Researcher: The target is a phage tail protein from Streptococcus mutans.

Target sequence: MDFEKEINNWLNTVQNISDLSLSEKEKITNEGAKVFQKELAETTKRLHYSDSENPKEGHMADNVIVKKGENGTALVGFKGIHALKAMWLNDGTKKIKADHFVTNLQNSDEVKQKVFEAEKEIYDQIIERRGNAINN

Starting binder sequence: SLEKFVEFIADLLQDVADEIKDEDARKEFEDLIEKLRDYLLNGSDNDIDEIFAGMIKIAKEKLENPDEVVNMLRRMYIALKEGYLIKIN

Computed backbone of the complex, before any changes:
């Protein structure tokens, strides 16, 4: 089986695994989201961080968030004025050429693999705990 | 700085206002720009739902080719209200 296809199938269907609770699904996806959060912060710092006199407290690279989505999914990105800036840099405007820095990262096979590995580790821990609880 | 980026936003929206030929509508749009600026800088009680609804209504009614502007305004509203977030899984 194509390893890339297997990773994509996992990342798209974890919320549909019928023997996991909502809380267990959220724990899995939250760990994947933390990995993506780190990658996005590092990418934002590399591409859109300036040594100029711009104040640090308002910079996008320092304001990447994780949020719970529906049905055990996780969301990563930006809020407030940082969301507006990120959207315009990624998607472009008439004055800003789109660089797709968020969406390129979302589609990166390397990043997808790191997210998958973090999620799979938590899934394995949940299954192991269920085995241990039965034996106790 | 926050102030510089808010002025960039206001300048972008002023370019839209400058394309509104109806003077009364243009002034109304400019008032909405100022309300948005105040919201972003000061956390004012201005209702961003009303601000963006007003801007979108004027764009639809008064611009010759409103579609790009309306799409931009809708996306700005969603970004400010909900965030710019992508589903990881």
């Amino acid at each position: 089986m194509d390893f890339e296809k297997e990773i994509n199938n996992w990342l798209n269907t974890v919320q549909n695994i019928s023997d996991l609770s909502l809380s267990e699904k959220e724990k899995i996806t939250n760990e994947g989201a933390k990995v993506f959060q780190k990658e996005l912060a590092e990418t934002t710092k590399r591409l859109h961080y300036s040594d100029s006199e711009n104040p640090k407290e308002g910079h996008m690279a320092d304001n990447v968030i994780v949020k719970k989505g529906e049905n055990g999914t996780a969301l990563v990105g930006f809020k407030g004025i940082h969301a507006l800036k990120a959207m315009w840099l990624n998607d472009g405007t008439k004055k800003i050429k789109a660089d797709h820095f968020v969406t390129n990262l979302q589609n990166s096979d390397e990043v997808k693999q790191k997210v998958f590995e973090a999620e799979k580790e938590i899934y394995d821990q949940i299954i192991e705990r269920r085995g241990n609880a039965i034996n106790n | 700085s926050l102030e510089k980026f808010v002025e960039f936003i206001a300048d972008l929206l002023q370019d839209v206002a400058d394309e509104i030929k109806d003077e009364d509508a243009r002034k109304e749009f400019e008032d909405l720009i100022e309300k948005l600026r105040d919201y972003l800088l000061n956390g004012s009680d201005n209702d961003i739902d009303e601000i963006f609804a007003g801007m979108i209504k004027i764009a639809k009614e008064k611009l010759e080719n409103p579609d790009e502007v309306v799409n931009m305004l809708r996306r700005m509203y969603i970004a400010l209200k909900e965030g710019y977030l992508i589903k990881i899984n």

All structures and effects here are computed predictions, with nothing measured in a lab.

What does F8L+I88Q do to the binder? Its Phe8 rests on target Trp88 and Ile96, while its Ile88 touches target Phe36 and Val76.

Modeller: The mutant ranks about level with the start, which remains the working design. Leu8 trades target Trp88 for Lys95. Gln88 keeps isoleucine's contacts, including a backbone hydrogen bond to target Ala74, which may explain the tolerance.

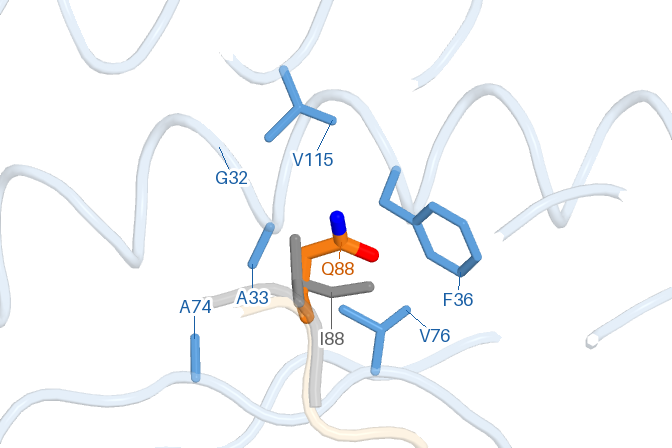
I88Q near target Phe36, Ala74 and Val76, with the old side chain gray, the new one orange and target residues blue. Throughout, dashed lines are the polar contacts of just the one model drawn; the discussion ignores those that don't recur across predictions.

Researcher: And L2V+I88V? Leu2, in the binder's first helix, leans on target Ile81.

Modeller: Predicted binding is essentially unchanged. Val2 only grazes Ile81, while Val88 keeps the old contacts and adds target Val115. Neither position seems to need its original length.

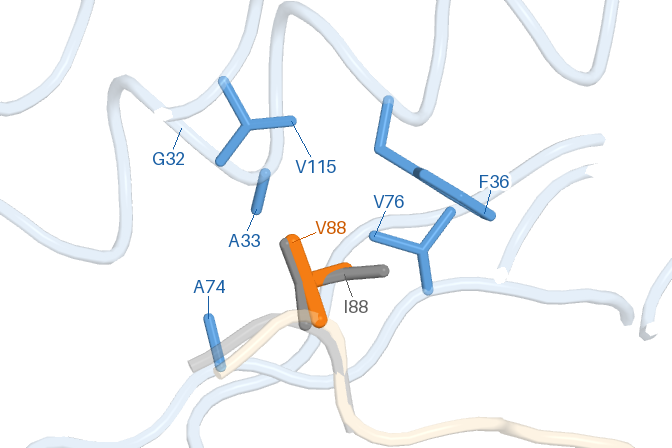
I88V beside target Phe36, Val76 and Val115.

Researcher: What about L2W+R75T+G83W? Binder Arg75, in the fourth helix, touches target Met87 and forms a salt bridge with Asp91. The binder's loop residue Gly83 skims target Phe78, Lys79 and Ala83.

Modeller: The calculation strongly disfavors it and cannot place the binder reliably. Tryptophan may not fit where glycine sat, but the other edits could also be responsible.

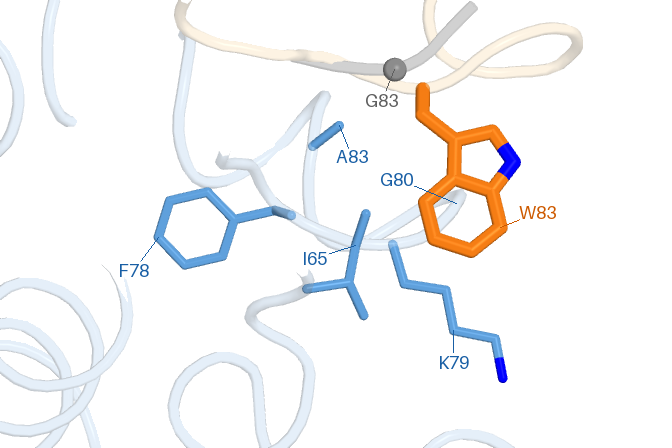
G83W with target Phe78, Lys79 and Ala83.

Researcher: How does L2M+Y84A+I88V fare? Binder Tyr84 lies against target Ala83, Ala86, Met87, Asn90 and Val102, and hydrogen-bonds to Asn90 and Asp91.

Modeller: It is a poorer predicted binder. Ala84 retains only the Ala83 contact and a backbone bond to target Phe78. Met2 still reaches target Ile81, and Val88 was tolerated earlier, so losing the ring is the likeliest cause.

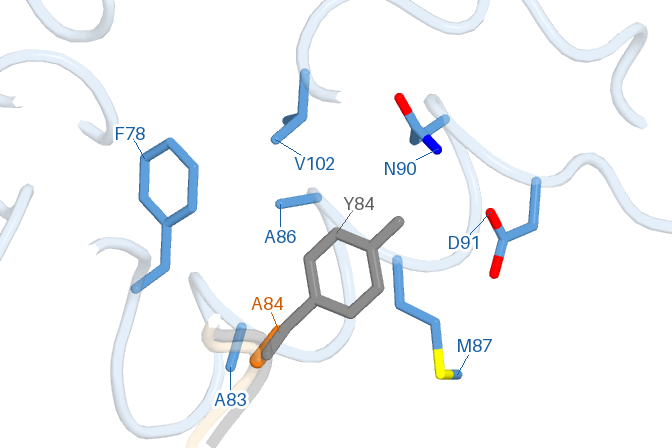
Y84A facing target Ala83, Met87, Asn90 and Asp91.

Researcher: What happens with F5H+L12M in the first helix? Phe5 covers target Ile81, Lys85 and Trp88, and Leu12 meets target Trp88 and Lys95.

Modeller: This mutant ranks worse. Met12 preserves leucine's contacts and adds target Thr93, but His5 holds only Lys85. The more polar ring probably suits this greasy patch less well.

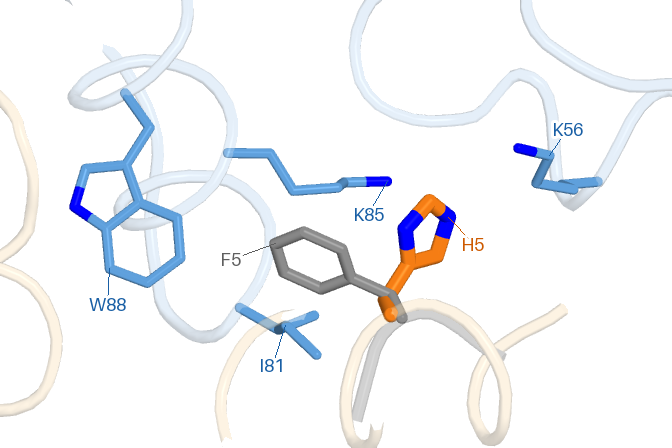
F5H near target Ile81, Lys85 and Trp88.

Researcher: Take R75K+I86F. Ile86, on the binder's strand, contacts target Phe36, Val102 and Gln106.

Modeller: It ranks much the same. Lys75 loses the salt bridge to target Asp91, suggesting that pair is dispensable. Phe86 exchanges target Phe36 for Thr103 and retains the strand's backbone bond to Val76.

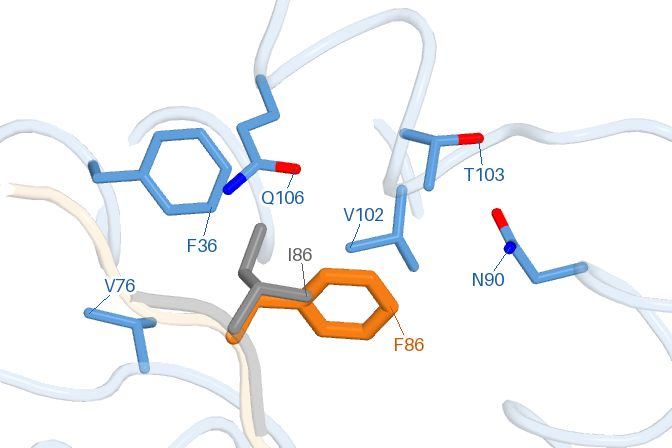
I86F among target Phe36, Val102, Thr103 and Gln106.

Researcher: And F5Y+E68W+G83L? Alongside Phe5 and Gly83, this replaces binder Glu68, which pairs with target Lys94.

Modeller: It is expected to be a far weaker binder, with no dependable bound arrangement to inspect. Replacing Gly83 again accompanies a large drop, though the added hydroxyl at 5 or the bulk at 68 could contribute.

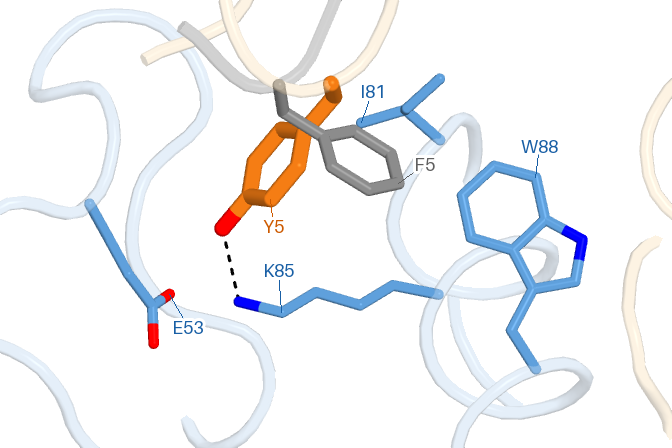
F5Y with target Ile81, Lys85 and Trp88.

Researcher: What of S1V+D15K? Binder Ser1 has no lasting target contact, and Asp15 forms a salt bridge with target Lys95.

Modeller: The calculation disfavors the pair. Val1 merely brushes target Ser52 and Glu53, whereas Lys15 puts a positive charge near Lys95. Turning attraction into repulsion plausibly explains the loss.

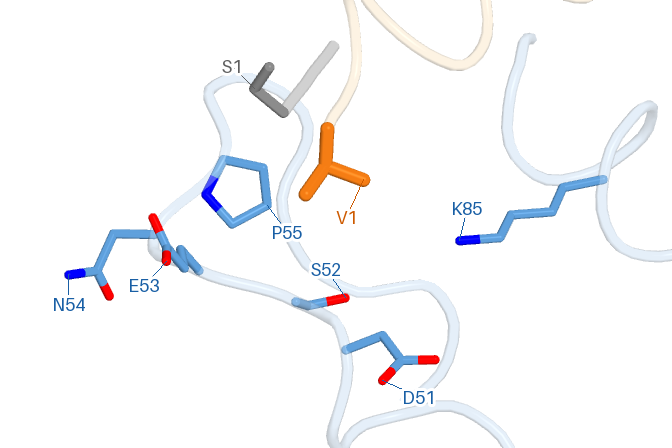
S1V near target Ser52 and Glu53.

Researcher: How about F5K+L12E, replacing two binder residues that lie on target Trp88 with charged ones?

Modeller: That gives a poorer predicted binder. Glu12 still touches target Trp88 and Lys95, but Lys5 hardly reaches Lys85 and Leu89 and leaves Trp88. As with histidine, lost hydrophobic packing at 5 is the likely cost.

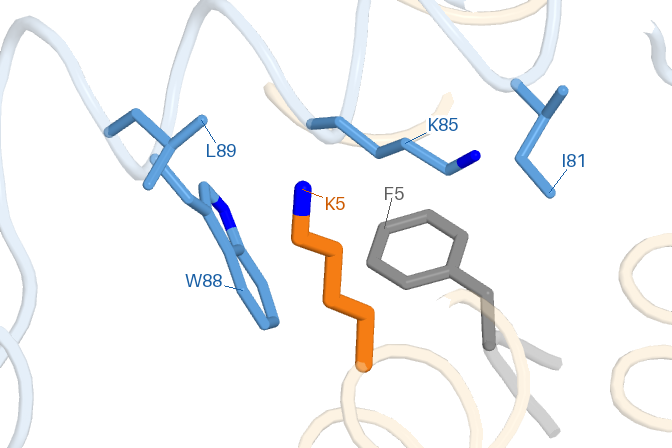
F5K beside target Lys85, Trp88 and Leu89.

Researcher: What does I9Q+G43L do? Binder Ile9 sits against target Leu84 and Trp88, while Gly43, in a loop, makes no consistent target contact.

Modeller: It ranks better and becomes the working design. Gln9 stays on Leu84 and hydrogen-bonds to Trp88, whose ring NH can donate to an amide oxygen. Binder Met72 also reaches Trp88, as Phe8 leaves it. The new bond may help, but Leu43, though without a steady target partner, could matter too.

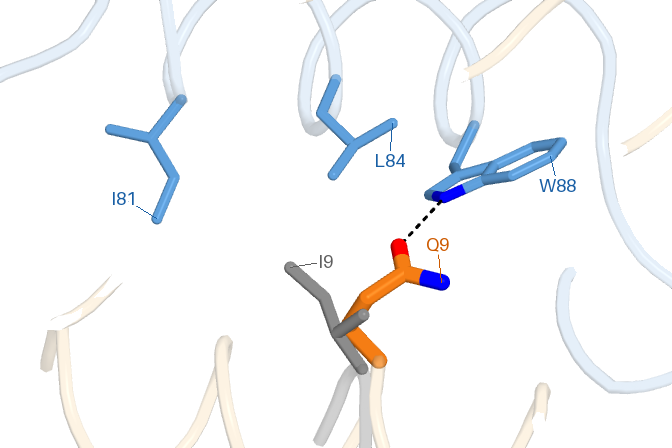
I9Q with target Leu84 and Trp88.

Researcher: On that background, what about M76L+I86F+I88V? Besides the two isoleucines near target Phe36, it changes binder Met76, which touches target Leu84 and Trp88.

Modeller: Weaker binding is predicted. Leu76 contacts target Met87 instead, and binder Leu12 and Met72 come off Trp88. The other two edits were each tolerated before, so I suspect that branched leucine fits less well than flexible methionine.

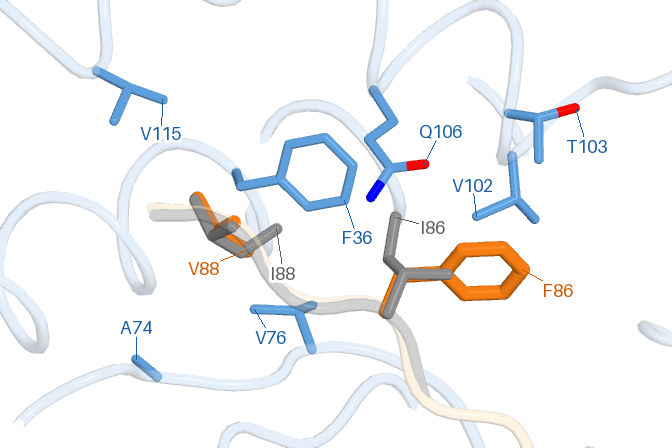
I86F and I88V near target Phe36, Val76, Val102 and Val115.

Researcher: And G83S+I86Y, changing the binder's glycine near target Phe78 and its isoleucine on target Val102?

Modeller: This one ranks far worse. Tyr86 makes the same contacts as phenylalanine did. Ser83 lightly touches several target residues, including Lys79 and Gly80, and binder Tyr84 loses target Asn90. Perhaps the loop needs glycine's small size or backbone freedom, although no mutant changes Gly83 alone.

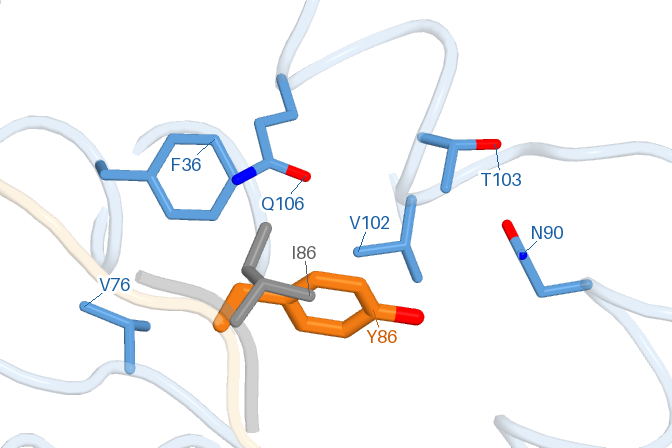
I86Y among target Val102, Thr103 and Gln106.

Researcher: What about F8D+I86F? Binder Phe8 now touches only target Ile96, and Ile86 is still against Phe36, Val102 and Gln106.

Modeller: The calculation shows no clear preference. Asp8 has no stable target contact, so the ring there seems to contribute little. Phe86 again settles on target Val102, Thr103 and Gln106.

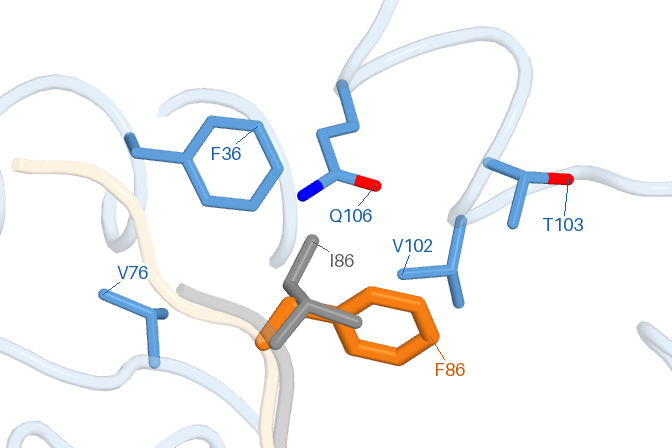
I86F with target Val102, Thr103 and Gln106.

Researcher: How does L2Y+F5L+L12E fare? At present binder Leu2 touches target Asn54 and Ile81, Phe5 touches Ile81, Leu84, Lys85 and Trp88, and Leu12 touches Trp88.

Modeller: It is favored by the calculation and takes over as the working design. Tyr2 lies on target Ile81 and Lys85, and Leu5 spans Lys85, Trp88, Leu89 and Ile96. Glu12 hydrogen-bonds to the backbone of target Lys94 and sits against Lys94 and Lys95. Glu12 also appeared in the disfavored mutant with Lys5, so it may need a hydrophobic neighbor at 5, but no edit can be credited separately.

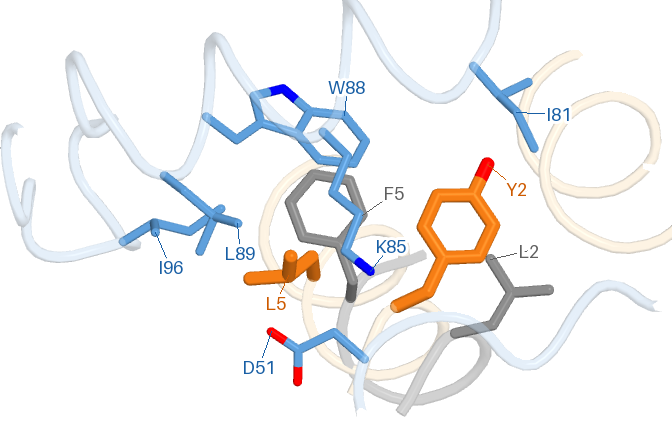
F5L and L2Y near target Ile81, Lys85, Trp88 and Leu89, with the old binder laid onto the new pose.

Researcher: What does F8Y+E68R+N89F do from there? Binder Phe8 touches target Lys95 and Ile96, Glu68 pairs with Lys94, and Asn89 hydrogen-bonds to Glu119.

Modeller: Expected binding stays about the same. Tyr8 keeps Ile96, Phe89 moves to target Thr73, and Arg68 sits by Lys94 despite their like charges. Those two polar links therefore look nonessential, unless new packing offsets their loss.

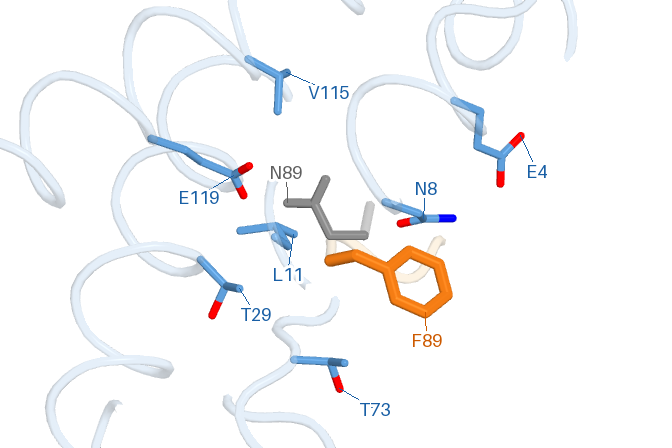
N89F near target Thr73 and Glu119.

Researcher: And D11E+Y84F? Binder Asp11 touches target Lys95, and Tyr84 hydrogen-bonds to target Asn90 and Asp91.

Modeller: It ranks neither better nor worse. Glu11 only skims Lys95. Phe84 gives up both side-chain hydrogen bonds but keeps the packing and adds target Val102. Set against the alanine mutant, this suggests the ring matters more than the hydroxyl.

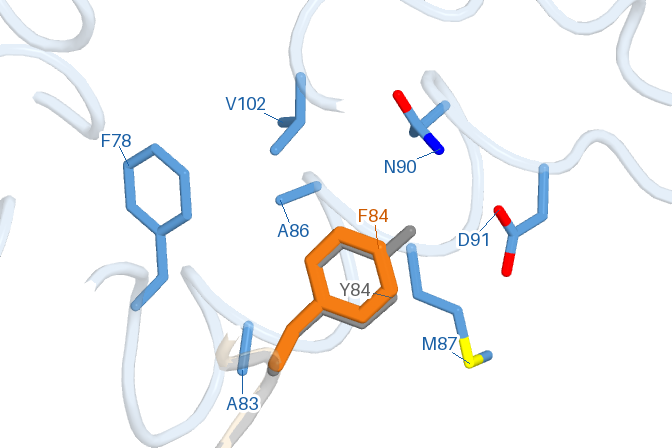
Y84F facing target Met87, Asn90, Asp91 and Val102.

Researcher: What about E3D+L40Q+E82R? Binder Glu3 has no regular target partner, Leu40 in the second helix rests on target Leu84, and Glu82 just reaches target Lys67 and Lys79.

Modeller: It is a much poorer predicted binder. Asp3 grazes target Ser52 and Asn54, Gln40 leaves Leu84, and Arg82 has no steady contact. Binder Tyr2 loses target Ile81, and Leu5 loses Lys85 and Trp88. A polar residue at 40 may unsettle the hydrophobic face, and reversing a charge near two lysines could add to that.

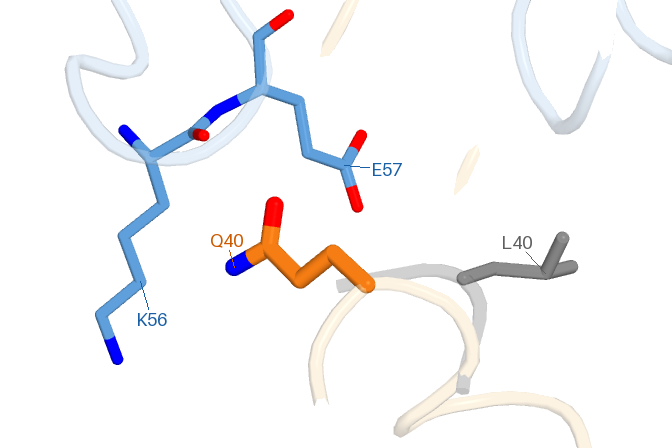
L40Q near target Lys56 and Glu57, with the old binder laid onto the new pose.

Researcher: Which design comes out best overall?

Modeller: The one carrying I9Q+G43L and L2Y+F5L+L12E. It ranks far better than the start, and its interface is predicted with confidence.

Final binder sequence: SYEKLVEFQADELQDVADEIKDEDARKEFEDLIEKLRDYLLNLSDNDIDEIFAGMIKIAKEKLENPDEVVNMLRRMYIALKEGYLIKIN

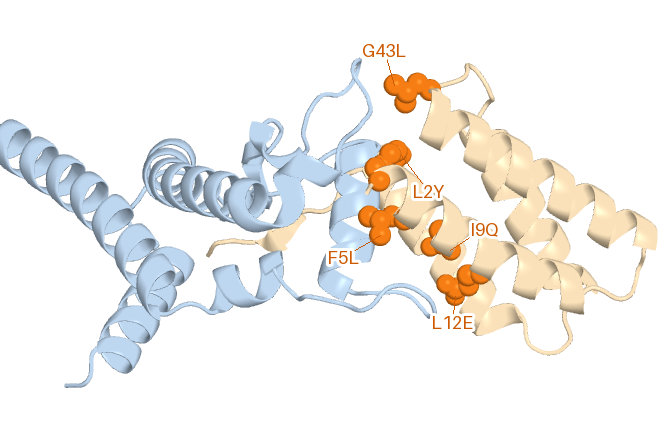
The whole final complex, with the target pale blue, the binder pale orange and side chains that differ from the start as orange spheres.

Researcher: What does this target want from a binder?

Modeller: The predictions favor hydrophobic cover over target Ile81, Leu84 and Trp88, supplied by binder Tyr2, Leu5, Val6, Leu40, Met76 and Leu80, with Gln9 hydrogen-bonding to Trp88. Near target Lys94 and Lys95, they favor a design with acidic binder residues at 12 and 15.

They also favor an aromatic ring at binder 84 against target Met87 and Asn90, and backbone bonds from binder 84, 86 and 88 to target Phe78, Val76 and Ala74. Binder 86 accepts isoleucine or phenylalanine, while 8 and 88 tolerate varied side chains.

The edits to avoid, all inferred from combinations, are any replacement of binder Gly83, polar residues at 5 or 40, lysine at 15, leucine at 76 and loss of the ring at 84.